# Reshaping a nanobody against a death domain-containing protein

An isoleucine on a helix, surrounded by binder side chains, is the landmark of this site on a death domain-containing protein from Muraenolepis orangiensis. The binder is a nanobody. Every structure and outcome described here is computed from predicted complexes, not measured.

Target sequence: MPNKFNVRRGQDLSEIQLLQVAETLGQEWEQAAIYLKLSITDLDNIKAERQASVSMQKLKMLVLWKKQRPPGEATAQHLLSSLEDLKDLSCEARQILEEMMKE

Starting nanobody: QVQLQESGGGLVQAGGSLRLSCAASGSISSFLFMGWYRQAPGKEREQVAGIYKDGVLNYADSVKGRFTISRDNDTVYLQMNSLKPEDTAVYYCAAVEPRRRRGSPLIYYWGQGTQVTVSS

This is the structural model for those sequences.
């Protein structure tokens, strides 16, 4: 049972929490970036960094998403809501975000 | 084989208006994004305006209040009002389709570009 009045439970995700989420993302991470409203050029820039691992690219994607949000609008709820229609989102990513929402 | 075709570019005096159109000439099953980018000489290509799958509109700060993006099926429009010389650029239509299967990359489409020149 969704409850709109409880949407503001969490604080903005810290970079450590974003790393934890990034580690759960799989091959869907580029599609997730578009759901998160990153631009094609944002993705190109992240991927062009040749020395960055795929894990670091996922983290950079989430950090950029957070930087583009107004304060208070980069919470676990906001991230999960943005990805709700992405059917390929890993079960682990969905679960860790749900756990973070209960903090 | 989707191709994006822009139209509506040209020369206009500052303060004037132009309307860009972008039509897809193939079948796109769905879009994650459709919108407009621009590139002025010596500058990086930047997103000007876009429509995401969920209907959210996005605009570059430099065009907010002056440009309006809209979509009708597989055609996207950019109404550009109160044009400034700084808006001079090649404007590109872009679209992103979701992955066709697990492990495949996103599919990106770019138009050939249309020149917009705003004279002082």
């Amino acid at each position: 049972m969704p409850n709109k009045f409880n949407v503001r439970r969490g604080q903005d995700l810290s970079e450590i929490q974003l790393l934890q989420v990034a580690e759960t993302l799989g091959q869907e991470w580029e599609q997730a970036a578009i759901y998160l409203k990153l631009s094609i050029t944002d993705l190109d820039n992240i991927k062009a960094e040749r020395q960055a691992s795929v894990s670091m690219q996922k983290l950079k994607m989430l950090v950029l998403w957070k930087k583009q949000r107004p304060p208070g609008e980069a919470t676990a709820q906001h991230l999960l809501s943005s990805l709700e229609d992405l059917k390929d989102l890993s079960c682990e990513a969905r679960q860790i975000l749900e756990e973070m929402m209960k903090e | 084989q989707v191709q994006l075709q822009e139209s509506g570019g040209g020369l206009v005096q500052a303060g004037g208006s132009l309307r860009l159109s972008c039509a897809a000439s193939g079948s796109i099953s769905s879009f994650l994004f459709m919108g407009w980018y621009r590139q002025a000489p010596g500058k990086e290509r930047e997103q000007v305006a876009g429509i995401y799958k969920d209907g959210v509109l996005n605009y570059a700060d430099s065009v907010k209040g002056r440009f309006t993006i809209s979509r009708d099926n597989d055609t996207v429009y950019l109404q550009m009002n109160s044009l400034k010389p700084e808006d001079t650029a090649v404007y590109y239509c872009a679209a992103v389709e979701p992955r066709r299967r697990r492990g495949s990359p996103l599919i990106y489409y770019w138009g050939q570009g249309t020149q917009v020149t705003v004279s002082s």

Numbering runs sequentially along each chain and follows no antibody scheme. The isoleucine is target I40, which the nanobody meets with framework residues Y37 and W110 and with V96 and Y108 of CDR3. CDR1 lies against the target helix bearing Q31, I34 and Y35, while CDR2 faces the loop residue K37. Each round alters the working design, the best so far, and is compared with it. All substitutions are in the nanobody.

## Round 1: Y52H, G103P and Y108D

With Y52H, G103P and Y108D, predicted binding is far weaker, and the variant has no reliable placement. Binder Y52 originally packs against target I34 and K37 and hydrogen-bonds to the K37 backbone, while G103 grazes target Q27 and Y108 covers I40. A smaller ring, a stiffer loop or a charge beside the isoleucine could each be responsible.

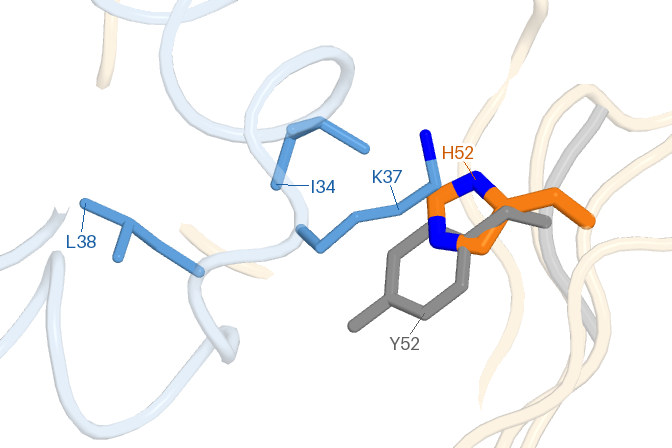
Y52H overlaid on the earlier pose near target I34, K37 and L38, with the old side chain gray, the new one orange and target residues blue. Dashes in these pictures mark polar contacts in a single prediction; the discussion ignores those that don't recur across predictions.

## Round 2: Y108Q

Y108Q scores far below the working design, with no trustworthy pose. Glutamine offers less nonpolar surface than the tyrosine ring that rests on target I40, which may matter in this CDR3 context.

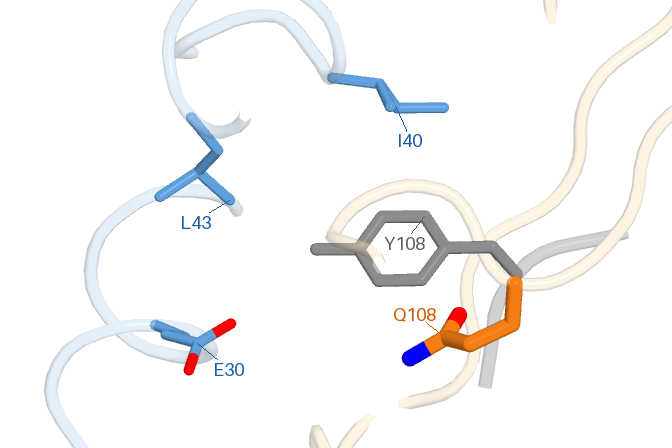
Y108Q overlaid on the earlier pose, with target E30, I40 and L43.

## Round 3: L32I, L106E and Y108F

Combining L32I, L106E and Y108F is predicted to destabilize the complex severely, leaving its geometry uncertain. Binder L32 ordinarily touches target Q31, I34 and Y35, L106 touches E30 and Q31, and Y108 touches I40. A glutamate beside target E30 could be repelled, but the altered branching at 32 and the missing hydroxyl at 108 are also candidates.

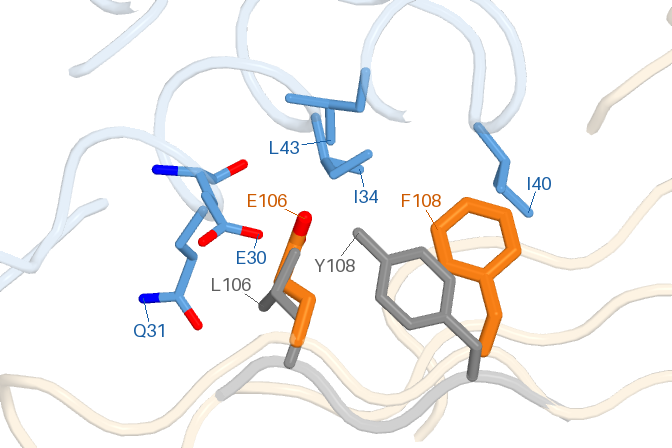
L106E and Y108F overlaid on the earlier pose, with target E30, Q31, I34, I40 and L43.

## Round 4: D54N

Predicted affinity falls sharply with D54N, and no dependable pose emerges. In CDR2, D54 forms a salt bridge with target K37. Asparagine has nearly the same shape but is neutral, which suggests that the charge matters.

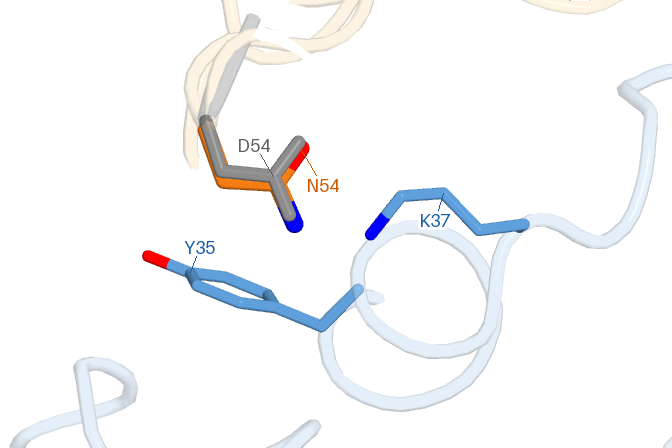
D54N overlaid on the earlier pose, with target Y35 and K37.

## Round 5: L32V

L32V comes out far behind in the prediction, without a well-defined binding arrangement. Valine is one carbon shorter than leucine and may be unable to span target Q31, I34 and Y35 from CDR1.

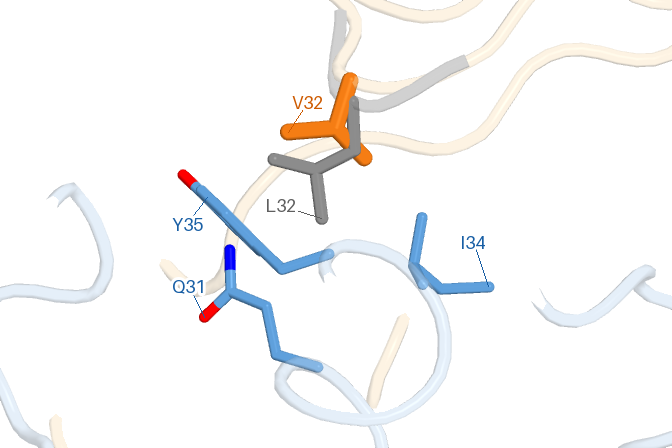
L32V with target Q31, I34 and Y35.

## Round 6: V96T, G103P and L106M

Together, V96T, G103P and L106M make predicted binding much weaker and the pose unreliable. Threonine introduces a hydroxyl where V96 meets target I40, proline restricts the backbone near Q27, and methionine replaces the leucine against E30 and Q31. Their effects cannot be separated.

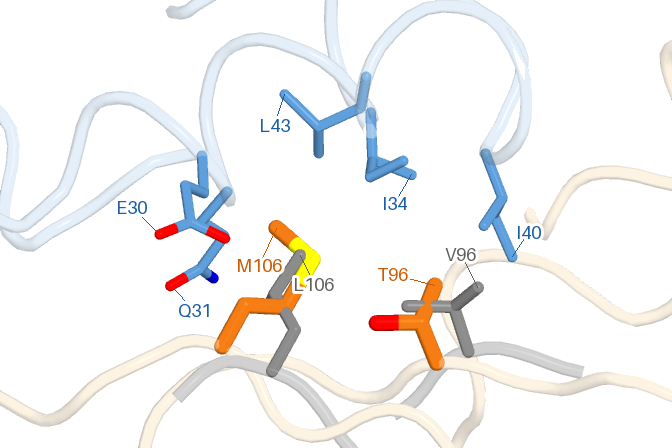
L106M and V96T with target E30, Q31, I34, I40 and L43.

## Round 7: Y52E, V96Y and R99Y

The variant with Y52E, V96Y and R99Y scores far below the working design and cannot be placed with confidence. It removes the ring against target I34 and K37 and adds bulk beside I40. It also replaces binder R99, which contacts target Q27, E28 and Q31 and forms a salt bridge with D88. Any of these changes might be costly.

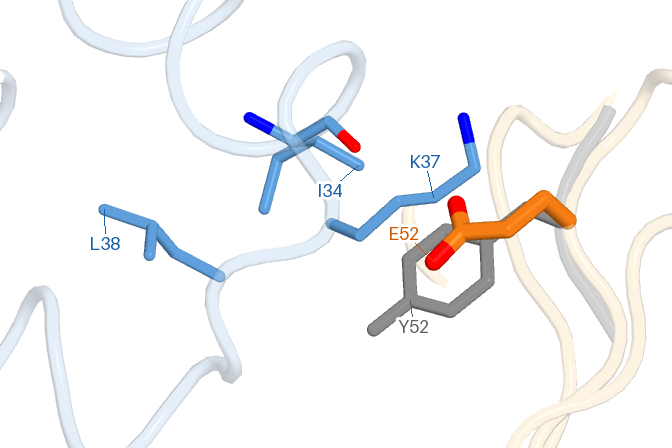
Y52E overlaid on the earlier pose, with target I34, K37 and L38.

## Round 8: D54F

D54F is predicted to destabilize the complex greatly, and its pose is unresolved. Like asparagine, phenylalanine cannot form the salt bridge with target K37. Similar results from such different side chains point to the lost negative charge.

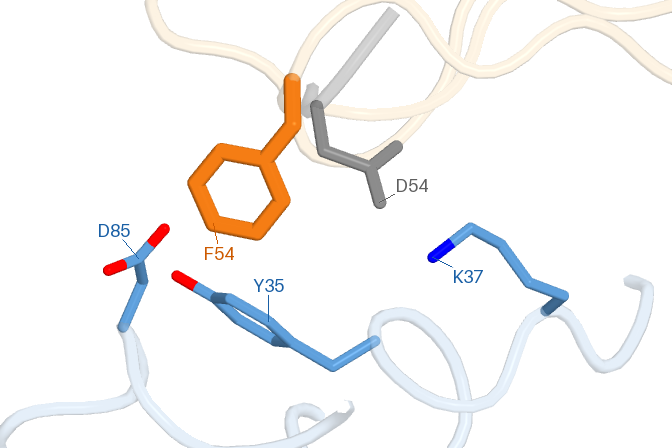
D54F overlaid on the earlier pose, with target Y35, K37 and D85.

## Round 9: S104G, L106V and Y108Q

With S104G, L106V and Y108Q, predicted affinity rises, and this variant becomes the working design. Binder Q108 still packs against target I40 and adds a hydrogen bond to D44. V106 retains the packing on target E30 and Q31 and hydrogen-bonds to E30 through its backbone. G104 brushes target Q27, where serine made no steady contact.

Elsewhere, binder F33 now meets target I40 and P98 meets Q31, while R99 loses its hydrogen bonds to Q27 and Q31 and its salt bridge to D88. Since Y108Q alone scores poorly, its value appears to depend on one or both companions, perhaps because they let CDR3 settle differently.

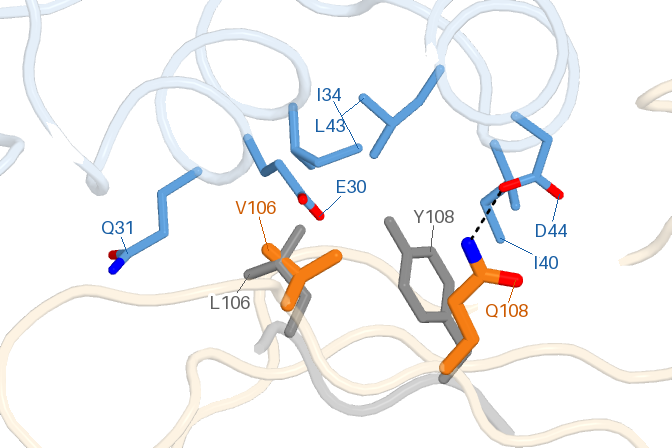
L106V and Y108Q with target E30, Q31, I34, I40, L43 and D44.

## Round 10: V56S

V56S leaves predicted binding essentially unchanged, so valine stays. In CDR2, V56 packs against target K37, whereas serine only skims it. This contact seems to contribute little.

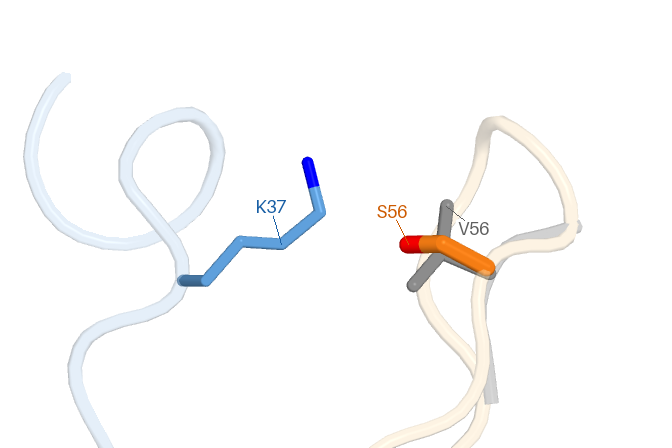
V56S with target K37.

## Round 11: Q108M

Predicted affinity drops steeply with Q108M, and no credible pose remains. Methionine could offer nonpolar surface to target I40, but cannot replace glutamine's hydrogen bond to D44. In the altered loop, that polar interaction may be important.

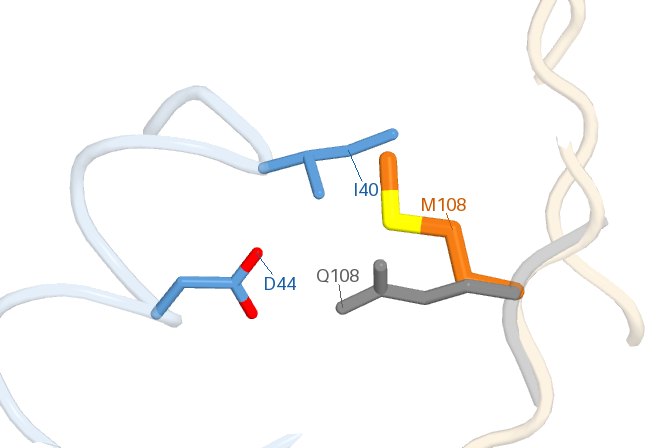
Q108M overlaid on the earlier pose, with target I40 and D44.

## Round 12: N58V

N58V comes out ahead in the prediction and is carried forward. Neither asparagine nor valine at this CDR2 position touches the target steadily, so the contacts do not explain the gain.

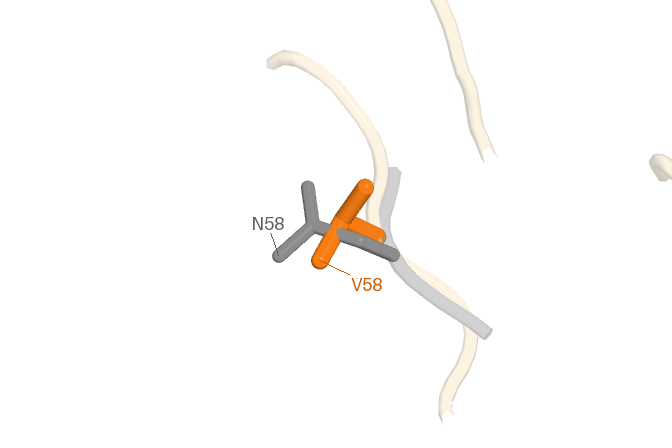
N58V, with no target residue close enough to be drawn.

## Round 13: E97S

E97S is predicted to stabilize the complex and joins the working design. This CDR3 position makes no lasting target contact before or after the substitution. Removing a negative charge might help against a site containing target E30 and D44, but that is conjecture.

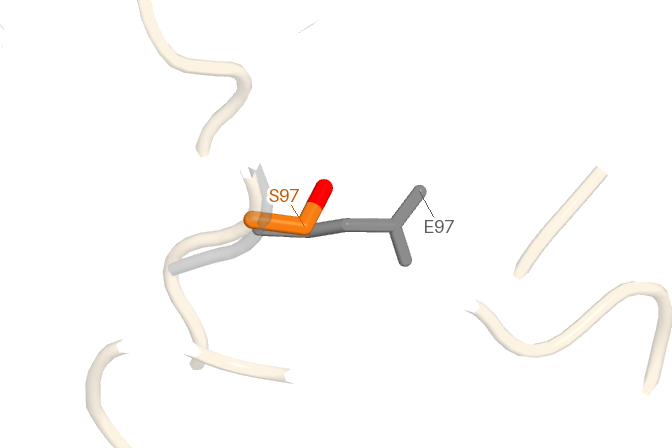
E97S, with no target residue close enough to be drawn.

## Round 14: V56S

Tried on the updated working design, V56S again scores about the same and is not adopted. Firm packing on target K37 once more gives way to a glancing touch, supporting a minor role for this side chain.

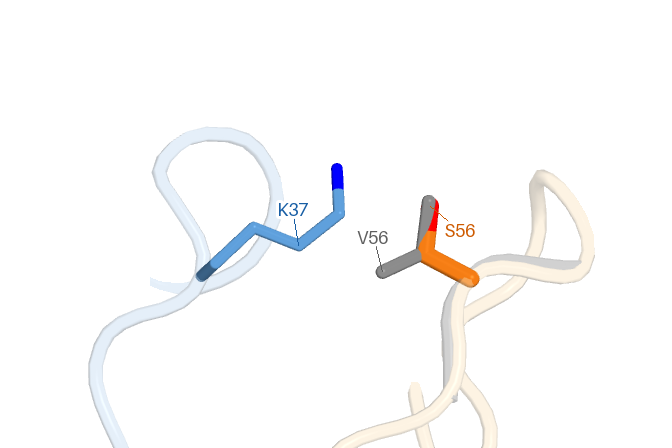
V56S with target K37.

## Round 15: F31L, M34I and P105G

Predicted binding is stronger with F31L, M34I and P105G, and all three are kept. Binder positions 31 and 34 in CDR1 make no steady target contact in either form. P105 only grazes target Q27 and E30, whereas the G105 backbone hydrogen-bonds to the Q27 backbone and to Q31. Meanwhile, binder V106 loses its hydrogen bond to E30.

Glycine is flexible and has the backbone NH that proline lacks, so it plausibly helps the loop fit. The two CDR1 substitutions may also contribute.

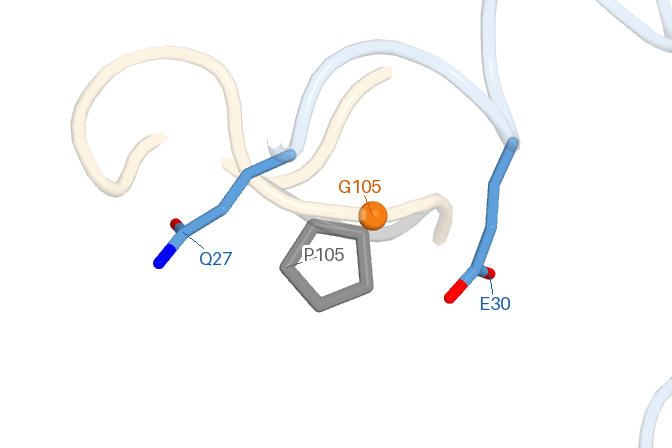
P105G with target Q27 and E30.

## Round 16: L32V

On this working design, L32V scores below leucine and is not kept, though the drop is smaller than in round 5. Valine still packs against target I34 and Y35 but loses Q31, consistent with its shorter reach.

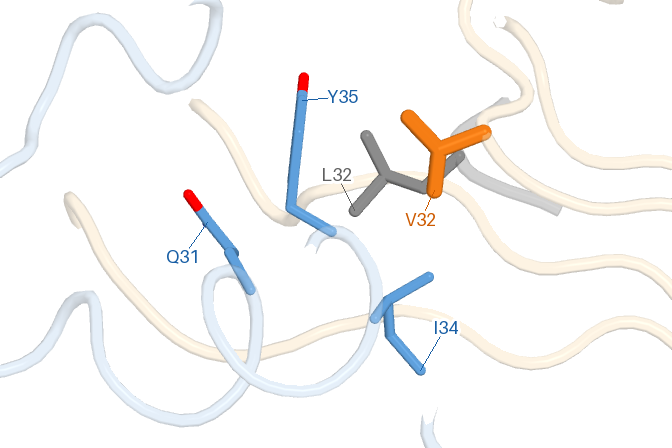
L32V with target Q31, I34 and Y35.

## Round 17: K53G, V96A and V106I

K53G, V96A and V106I together come out far behind in the prediction, with no convincing pose. Binder K53 makes only slight contact with target Y35 by this stage, V96 packs against target I34 and I40, and V106 lies against E30 and Q31. A looser CDR2, a cavity at 96 or crowding at 106 could each explain the loss.

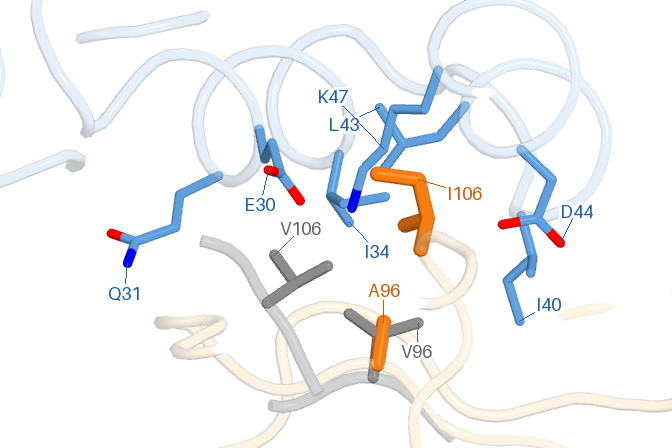
V106I and V96A overlaid on the earlier pose, with target E30, Q31, I34, I40, L43, D44 and K47.

## The final design

The best design is that of round 15, carrying F31L, M34I, N58V, E97S, S104G, P105G, L106V and Y108Q. It scores far above the starting nanobody, and its interface is predicted with confidence.

Final nanobody: QVQLQESGGGLVQAGGSLRLSCAASGSISSLLFIGWYRQAPGKEREQVAGIYKDGVLVYADSVKGRFTISRDNDTVYLQMNSLKPEDTAVYYCAAVSPRRRRGGGVIQYWGQGTQVTVSS

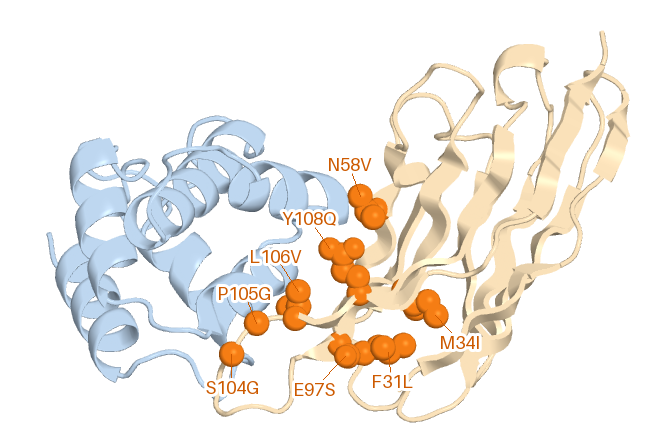
The final complex, with the target pale blue, the binder pale orange and side chains that differ from the start shown as orange spheres.

## What the target wants from a binder

The predictions favor a largely nonpolar cradle around target I40, built from binder F33, Y37, V96 and W110, with Y37 also hydrogen-bonding to the I40 backbone. At its edge, binder Q108 touches I40 and hydrogen-bonds to D44, although glutamine is favored only alongside the other CDR3 changes.

Along the neighboring helix, the models favor leucine at binder position 32 to span target Q31, I34 and Y35. A compact V106 packs against target E30 and Q31, and G105 offers its backbone to Q27 and Q31. Target K37 is best met by a negative charge at binder position 54, with Y52 packing alongside and hydrogen-bonding to the loop backbone. Position 56 tolerates either valine or serine.

The predictions argue most clearly against neutralizing D54, shortening L32 or replacing Q108 with methionine. Substitutions at binder positions 52 and 96, and proline at 103, appear only in poorly scoring combinations, so they call for caution without being individually ruled out.